The target is a putative 4-hydroxy-4-methyl-2-oxoglutarate aldolase from bacteria.

Target sequence: MAQFANDTEMFDTMLDKLYASVISDVLDSLGARHQGMRADVRPIYEGAVVVGRAYPVLTADVYKLVDDPYGPEIDAVDSLKPDDVMVVCTQRSTRTCFWGELLSTAARARGARGIVIDGTTRDVAQITKMKFPTFATGIYMVDSAGRSIVIDHGCPVDCGGVLVNPGDIIFGDIDGVVVIPRELEKEVVPLALEKVGKENQVRDELLKGSLLRDAYNKYGVL

Starting nanobody, numbered sequentially along the chain: QVQLVESGGGLVQAGGSLRLSCAASGYIFSIYTMGWFRQAPGKEREGVAAMYLVTGYPLYADSVKGRFTISRDKGKNTVYLQMDSLKPEDTATYYCAASLSYRFKKDVDQWGQGTQVTVSS

The two are predicted to dock like this:
Amino acid sequence: MAQFANDTEMFDTMLDKLYASVISDVLDSLGARHQGMRADVRPIYEGAVVVGRAYPVLTADVYKLVDDPYGPEIDAVDSLKPDDVMVVCTQRSTRTCFWGELLSTAARARGARGIVIDGTTRDVAQITKMKFPTFATGIYMVDSAGRSIVIDHGCPVDCGGVLVNPGDIIFGDIDGVVVIPRELEKEVVPLALEKVGKENQVRDELLKGSLLRDAYNKYGVL
Amino acid sequence: QVQLVESGGGLVQAGGSLRLSCAASGYIFSIYTMGWFRQAPGKEREGVAAMYLVTGYPLYADSVKGRFTISRDKGKNTVYLQMDSLKPEDTATYYCAASLSYRFKKDVDQWGQGTQVTVSS
């Protein structure tokens, strides 16, 4: 159960059986206590859940229209591989959105599982309709040309206050986004699956009327 | 809107084979995952096999791994389920399903009408 043939099978299992809070708890137990992104990184539609390999992108603000304003962003999207989740550091810019429907369409065509933006997106109605998992800090209609440009990708970034290296596992749901360092995934995923099992047992005990103290003493989980 | 039409069900003896097909029509451009569920009498509907259409990557339930193969014809918006080494416990109504997302098991957007597969001893 704890071993998977490949990334796709692992992510499908995680998507089916895990959630952000149980993953965060397991990371805490392993000493990785700072893996949760800021609370303002939210799914843009109800039901958005994402899991995949981080493909980080770094942007910087610009203050005039530049040559080829979309070129580096197009290169980043075209670099996405199956099971990737794009992770975007805008350096907390509020001047423009990073993402929209056409980029979502292109990313999905590359096999990407979704995107997490420390910044804004537009085209929420269209993205919601196509069900491309998108997490952002806000919604804003203003285009990036002359306001922001991608300056690097496939590199470490800070997203939502968490250092994200290429290939780290991103998991996001309604409770927020958590980052599993690549070097910890072999420990985190099995422990999270085990913890979900114990939580189900605790829930069953509580539904039968057990005191919370007694259930906690018995299973050691909350 | 997407419409799914299954075919290929029937009666077969244990150890035999059947091939199901599912043709998708309508607005198919946004379908991300297609696959098959089954439901035996008195049991819950369960996932059998799925395919991520961009990559062609197949996923299988443990109970059918090595016996069933999901495939597709890229040009025809059709997925197939080749069912080999059939057992009586494979008897069920088989439903084609499509999802706009990776959450195939939990987020089916369209269902087919179902086709009966019966495996006799």

All structures here are computed, and every effect on binding is a prediction drawn from them, not a measurement.

The first round swaps the binder's tyrosine 52 to phenylalanine, serine 101 to aspartate and tyrosine 102 to phenylalanine. Tyr52 rests on target Thr8 and hydrogen-bonds to Asp12, Ser101 grazes target Lys131, and Tyr102 lies against target Arg113 while hydrogen-bonding to the Gly111 backbone. Owing to these swaps, the complex is predicted to weaken greatly. No reliable binding pose emerges. Removing both tyrosine hydroxyls may be responsible, but their loss cannot be separated from the added charge.

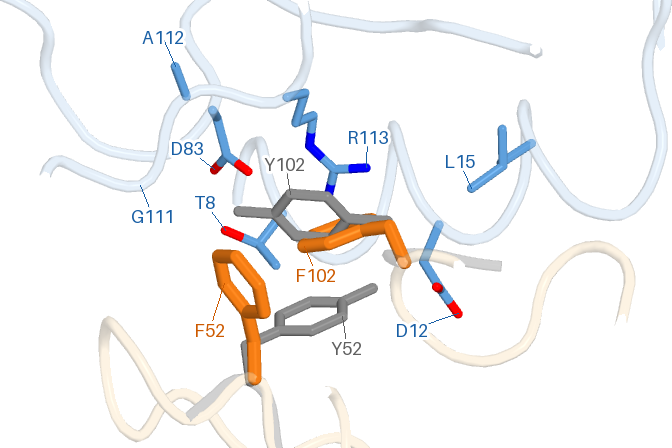
Tyrosines 52 and 102 to phenylalanine, overlaid on the earlier pose, with old side chains gray, new ones orange, and target residues including Thr8, Asp12, Gly111 and Arg113 blue. These views use one predicted model apiece and draw its polar contacts as dashes; the text goes by what most predictions agree on, which may be fewer bonds.

The second round changes leucine 100 to glutamate and lysine 106 to glycine in the binder's CDR3. Leu100 touches target Lys131 and makes a backbone hydrogen bond to Arg108, while Lys106 lies against target Asp16 and bonds to its backbone. For this variant, the modeled interface binds far worse than that of the starting design, still the current lead. The binder finds no convincing placement. Glutamate puts a charge where a nonpolar group sat, and glycine removes a positive side chain beside an acid, so either could be at fault.

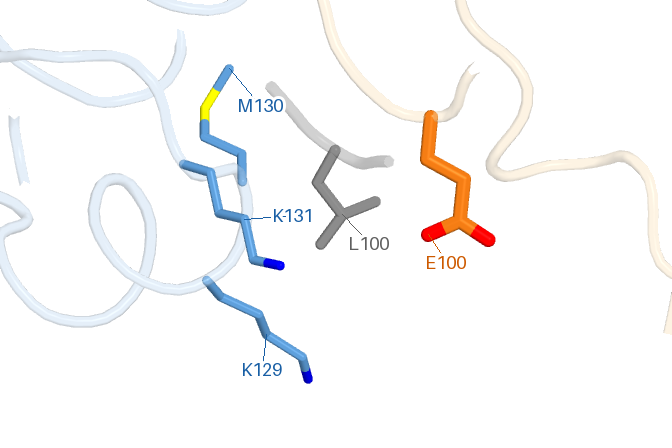
Leucine 100 to glutamate, beside target Lys129, Met130 and Lys131.

Round three takes the binder's tyrosine 32 to arginine and serine 101 to tyrosine. The old residues lean on target Arg108 and brush target Lys131, respectively. Following these swaps, the binder is expected to hold the target much less tightly. Its pose is uncertain, but the new arginine may be repelled by Arg108, or the new ring may lack room.

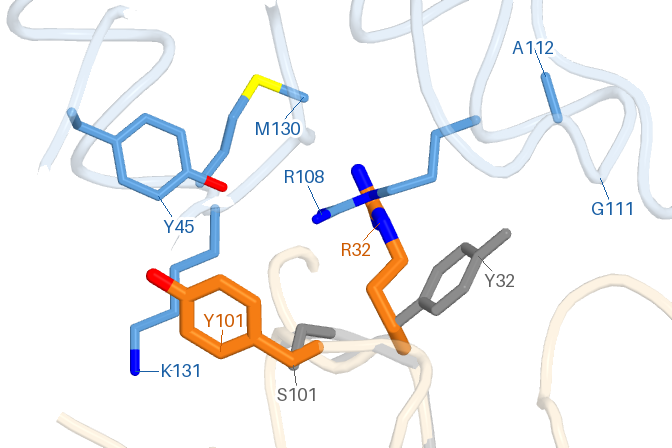
Tyrosine 32 to arginine and serine 101 to tyrosine, overlaid on the earlier pose near target Arg108, Met130 and Lys131.

Round four swaps leucine 53 to proline and tyrosine 57 to alanine in the binder's CDR2. Leu53 has no lasting contact, whereas Tyr57 covers target Asn6, Thr8 and Glu9 and hydrogen-bonds to Asn6. The prediction places this pair above the current lead, and both swaps are carried forward.

Pro53 stays clear of the target and Ala57 only skims Thr8. Elsewhere, binder Ile31 replaces Tyr32 against target Arg108, binder Lys65 forms a salt bridge with target Glu9, and binder Tyr102 loses its bond to target Gly111. A stiffer loop or the removal of a bulky ring may let the binder settle differently, though neither swap is tested alone.

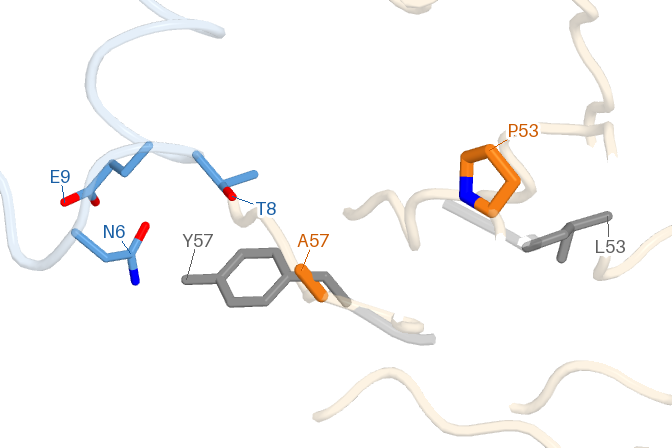
Tyrosine 57 to alanine and leucine 53 to proline, with target Asn6, Thr8 and Glu9.

Round five changes the binder's leucine 59 to arginine. The leucine lies across Thr8, Glu9 and Asp12 on a target helix. Owing to this swap, the modeled complex weakens. Arg59 forms a salt bridge with target Asp12, and binder Tyr52 also closes against that residue, but position 59 no longer covers Thr8 and Glu9. One charge pair apparently does not repay the loss of leucine's broader fit.

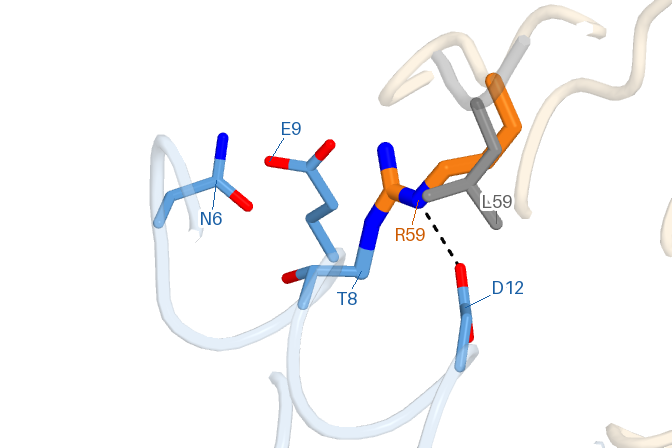
Leucine 59 to arginine, facing target Thr8, Glu9 and Asp12.

Round six combines serine 30 to tryptophan, leucine 100 to glutamine and aspartate 109 to glutamine. In the current lead, Ser30 grazes target Arg108, Leu100 sits against target Met130 and Lys131, and Asp109 forms a salt bridge with that lysine. For this variant, the interface is predicted to bind far worse. There is no dependable pose to inspect. Added bulk, a more polar position 100 and the missing charge are all plausible causes.

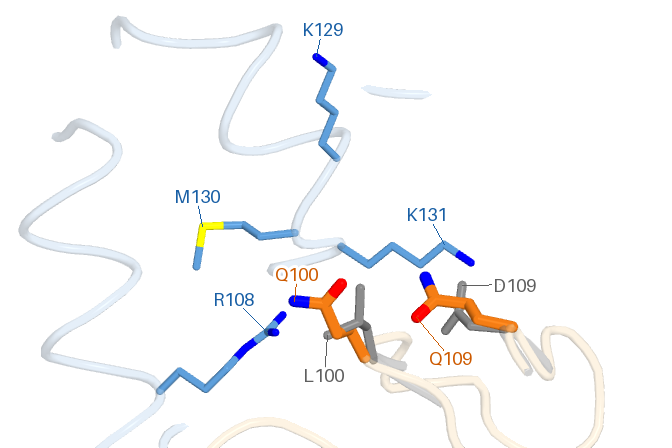
Leucine 100 and aspartate 109 to glutamine, overlaid on the earlier pose by target Arg108, Met130 and Lys131.

Round seven swaps the binder's arginine 103 to tryptophan, aspartate 107 to glutamate and aspartate 109 to glutamine. Arg103 lies over target Leu15 and Val49, and both aspartates pair with target Lys131. Following these swaps, the binder is expected to bind much less tightly. No trustworthy arrangement is found. Lengthening one acid and neutralizing the other could disrupt their shared hold on the lysine, and a rigid indole may not fit where arginine's flexible chain does.

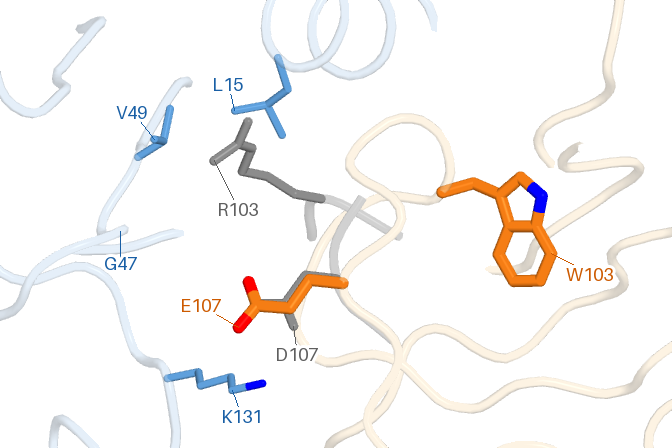
Arginine 103 to tryptophan and aspartate 107 to glutamate, overlaid on the earlier pose with target Leu15, Val49 and Lys131.

Round eight changes proline 58 to threonine, at a binder position with no persistent target contact. Modeling places the swap above the current lead, and it is kept. Thr58 lightly touches target Thr8, while the salt bridge from binder Lys65 to target Glu9 disappears. These contacts do not explain the gain. Releasing proline's backbone constraint may help neighboring residues sit against the helix.

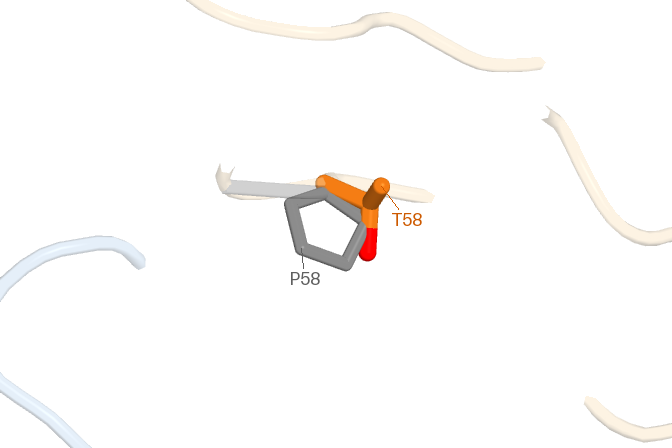
Proline 58 to threonine, with no target residue near enough to be drawn.

Round nine swaps the binder's alanine 57 to valine, where the alanine just reaches target Thr8. Owing to this swap, the complex is predicted to weaken. Val57 makes fuller contact with Thr8, and binder Tyr52, Lys65 and Tyr102 regain polar links to target Asp12, Glu9 and Gly111, respectively. However, binder Leu59 loses its contact with Thr8. The two side chains may compete for that surface in this setting, and added contacts evidently need not mean a better design.

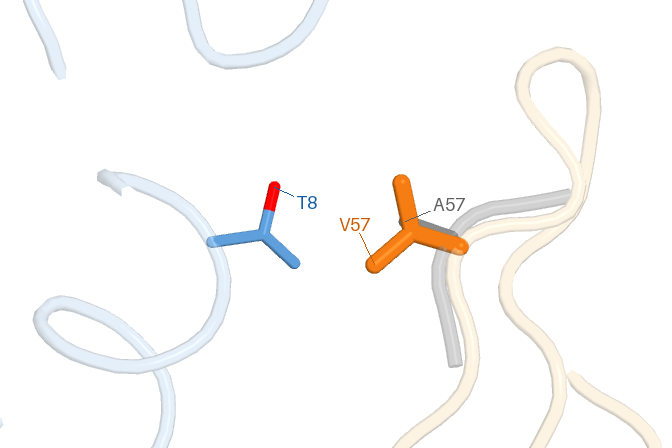
Alanine 57 to valine, next to target Thr8.

Round ten changes only aspartate 107 to asparagine, at one of the two binder acids paired with target Lys131. For this variant, the computed interface binds far worse. The binder has no well-defined pose. Since asparagine keeps nearly the same size and shape, the negative charge is probably what matters here.

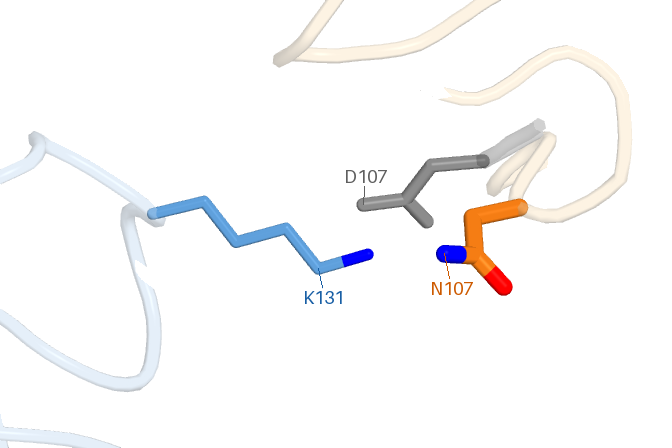
Aspartate 107 to asparagine, overlaid on the earlier pose beside target Lys131.

Round eleven takes the binder's serine 30 to asparagine, proline 53 to glycine and threonine 55 to asparagine. Ser30 brushes target Arg108 and Ala109, Pro53 has no regular partner, and Thr55 rests on target Pro82. Following these swaps, predicted binding is much looser.

Asn55 keeps the Pro82 contact, while Asn30 and Gly53 make no lasting ones. Binder Leu100 shifts from target Lys131 to Arg108, binder Ala57 settles on target Thr8, and binder Tyr102 bonds to the backbone of target Ala112. Such modest shifts hardly account for the loss. Glycine may make CDR2 too flexible, but its effect is not isolated.

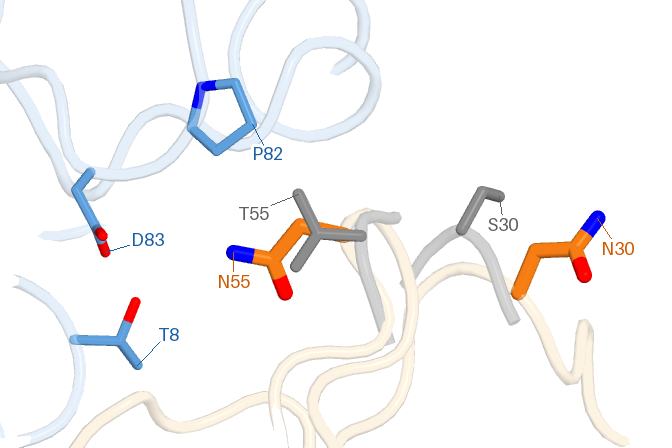
Threonine 55 and serine 30 to asparagine, with target Thr8, Pro82 and Asp83.

Round twelve pairs phenylalanine 29 to leucine with threonine 55 to asparagine. Binder Phe29 does not consistently meet the target, and Thr55 sits on target Pro82. The prediction puts this variant about level with the current lead, which is retained. Leu29 stays out of the interface and Asn55 remains on Pro82. Binder Ala57, Lys65 and Leu100 gain contacts with target Thr8, Glu9 and Arg108, respectively, while binder Val54 leaves target Ala109. The two swaps seem to be tolerated together.

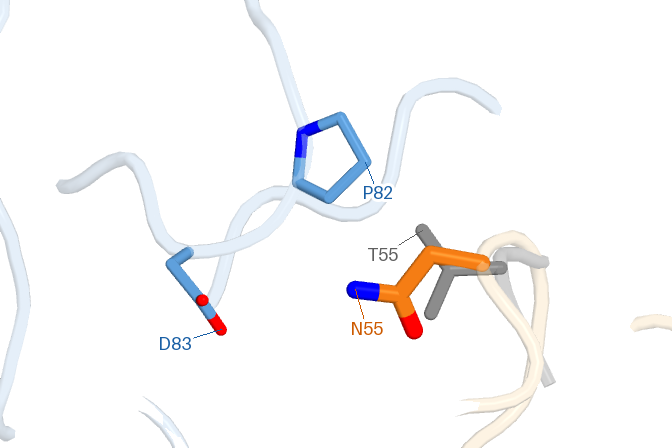
Threonine 55 to asparagine, near target Pro82 and Asp83.

Round thirteen swaps leucine 59 to aspartate, at the binder position spanning target Thr8, Glu9 and Asp12. Owing to this swap, the modeled complex weakens sharply. No credible pose results. A short acid would probably lose leucine's packing and also be repelled by the two target carboxylates.

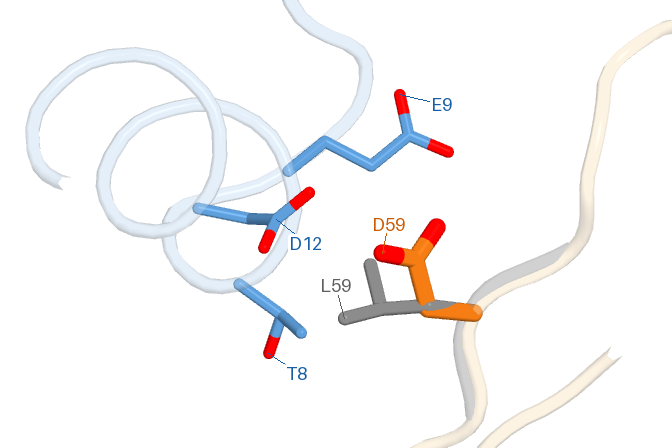
Leucine 59 to aspartate, overlaid on the earlier pose against target Thr8, Glu9 and Asp12.

Round fourteen changes the binder's leucine 59 to lysine, opposite the same three target residues. For the lysine variant, the interface is expected to bind far worse. Lys59 only grazes target Asp12. Binder Tyr52 gains a hydrogen bond to Asp12 but leaves target Thr8, binder Arg103 leaves target Val49, and binder Lys105 loses a salt bridge to Asp12. As with arginine, a complementary charge seems a poor substitute for close nonpolar contact.

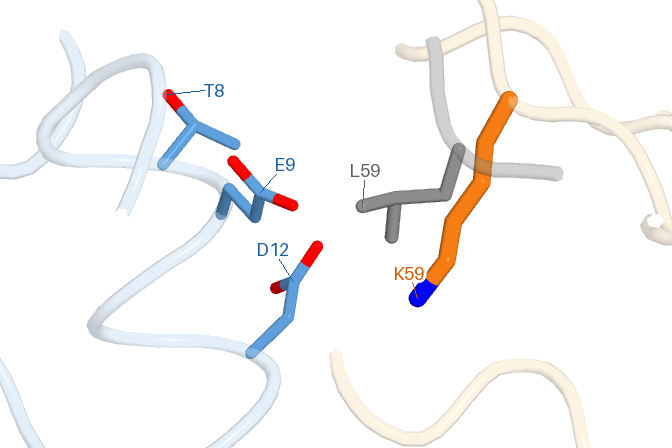
Leucine 59 to lysine, with target Thr8, Glu9 and Asp12.

Round fifteen takes the binder's leucine 59 to phenylalanine, again over target Thr8, Glu9 and Asp12. Following this swap, the binder is predicted to bind much less tightly. The ring makes only glancing contact with Glu9 and Asp12. Binder Tyr52 gains contacts with Asp12 and binder Tyr102 with target Ala112, but the binder loses both the Lys105 salt bridge and Val54's contact with target Ala109. Hydrophobicity alone thus appears insufficient, and the four replacements together suggest that leucine's size and branched shape suit this helix.

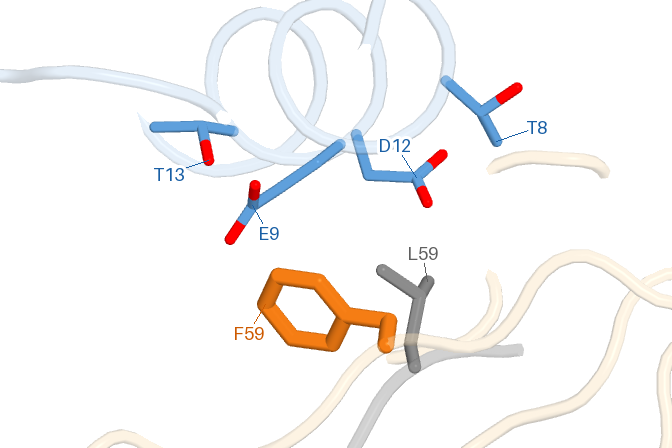
Leucine 59 to phenylalanine, with target Thr8, Glu9, Asp12 and Thr13.

Round sixteen combines the binder's serine 30 to aspartate and threonine 55 to asparagine. The serine skims target Arg108 and Ala109, and the threonine lies on target Pro82. Modeling places the pair roughly level with the current lead, so neither is adopted. Both new residues keep the old contacts, and binder Ala57 closes on target Thr8. Asp30 forms no salt bridge with Arg108, which may be why its charge brings no evident benefit.

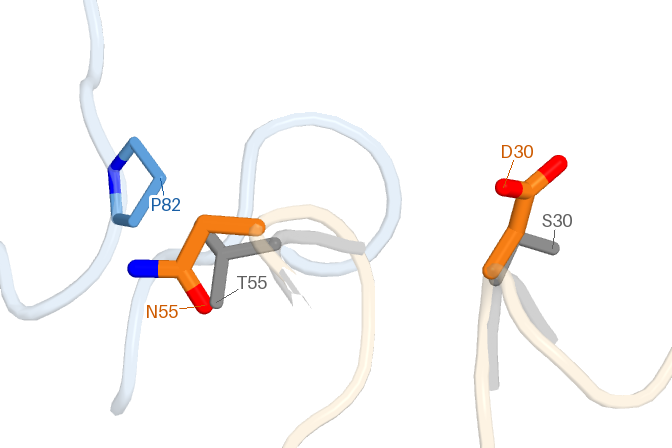
Threonine 55 to asparagine and serine 30 to aspartate, with target Pro82.

Round seventeen swaps the binder's threonine 33 to isoleucine, threonine 55 to asparagine and alanine 57 to valine. Thr33 has no stable contact, Thr55 rests on target Pro82, and Ala57 brushes target Thr8. Owing to these swaps, the complex is predicted to strengthen, and all three are kept.

Asn55 now hydrogen-bonds to Thr8 while staying on Pro82, Val57 presses against Thr8, and Ile33 remains off the target. Binder Tyr52 regains its bond to target Asp12, binder Val54 moves from target Ala109 to Pro82, and binder Leu100 trades target Lys131 for Arg108. Val57 alone is unfavorable and no earlier variant with Asn55 improves on the lead, so the benefit may come from their joint fit around Thr8, from an indirect effect of Ile33, or from both.

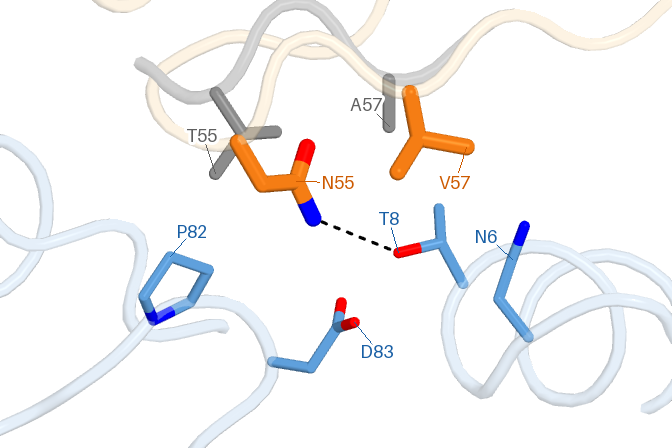
Threonine 55 to asparagine and alanine 57 to valine, with target Asn6, Thr8, Pro82 and Asp83.

This design is the best overall, with a confidently modeled interface and predicted binding far better than at the start. It carries Ile33, Pro53, Asn55, Val57 and Thr58, and leaves CDR3 unchanged.

Final sequence: QVQLVESGGGLVQAGGSLRLSCAASGYIFSIYIMGWFRQAPGKEREGVAAMYPVNGVTLYADSVKGRFTISRDKGKNTVYLQMDSLKPEDTATYYCAASLSYRFKKDVDQWGQGTQVTVSS

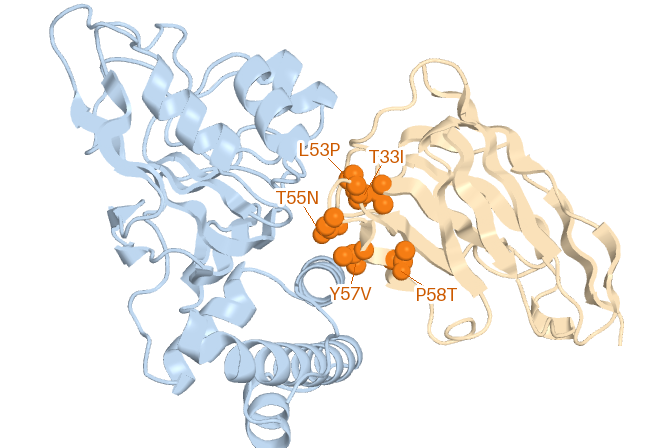
The whole final complex, with the target pale blue, the binder pale orange and side chains that differ from the start as orange spheres.

The predictions favor a binder whose CDR3 offers two acids, Asp107 and Asp109, to target Lys131, with the clearest evidence for the charge at 107. In the same loop, Lys105 and Lys106 pair with target Asp12 and Asp16, nonpolar Leu100 meets target Arg108 and Met130, Tyr102 lies on target Arg113, and Arg103 extends over target Leu15 and Val49. Support for these comes only from modeled contacts and combined swaps.

Along the target helix from Thr8 to Asp12, the predictions favor leucine at binder position 59, accompanied by the ring and hydroxyl of Tyr52. Binder Val54 and Asn55 cover target Pro82, and Val57 is favored only in the company of Ile33 and Asn55. Pro53 and Thr58 are worth retaining despite little direct contact, possibly for their effect on loop shape. The changes to avoid are neutralizing Asp107 and putting a charged or aromatic residue at 59, and, less certainly, placing glycine at 53 or 106 or a polar side chain at 100.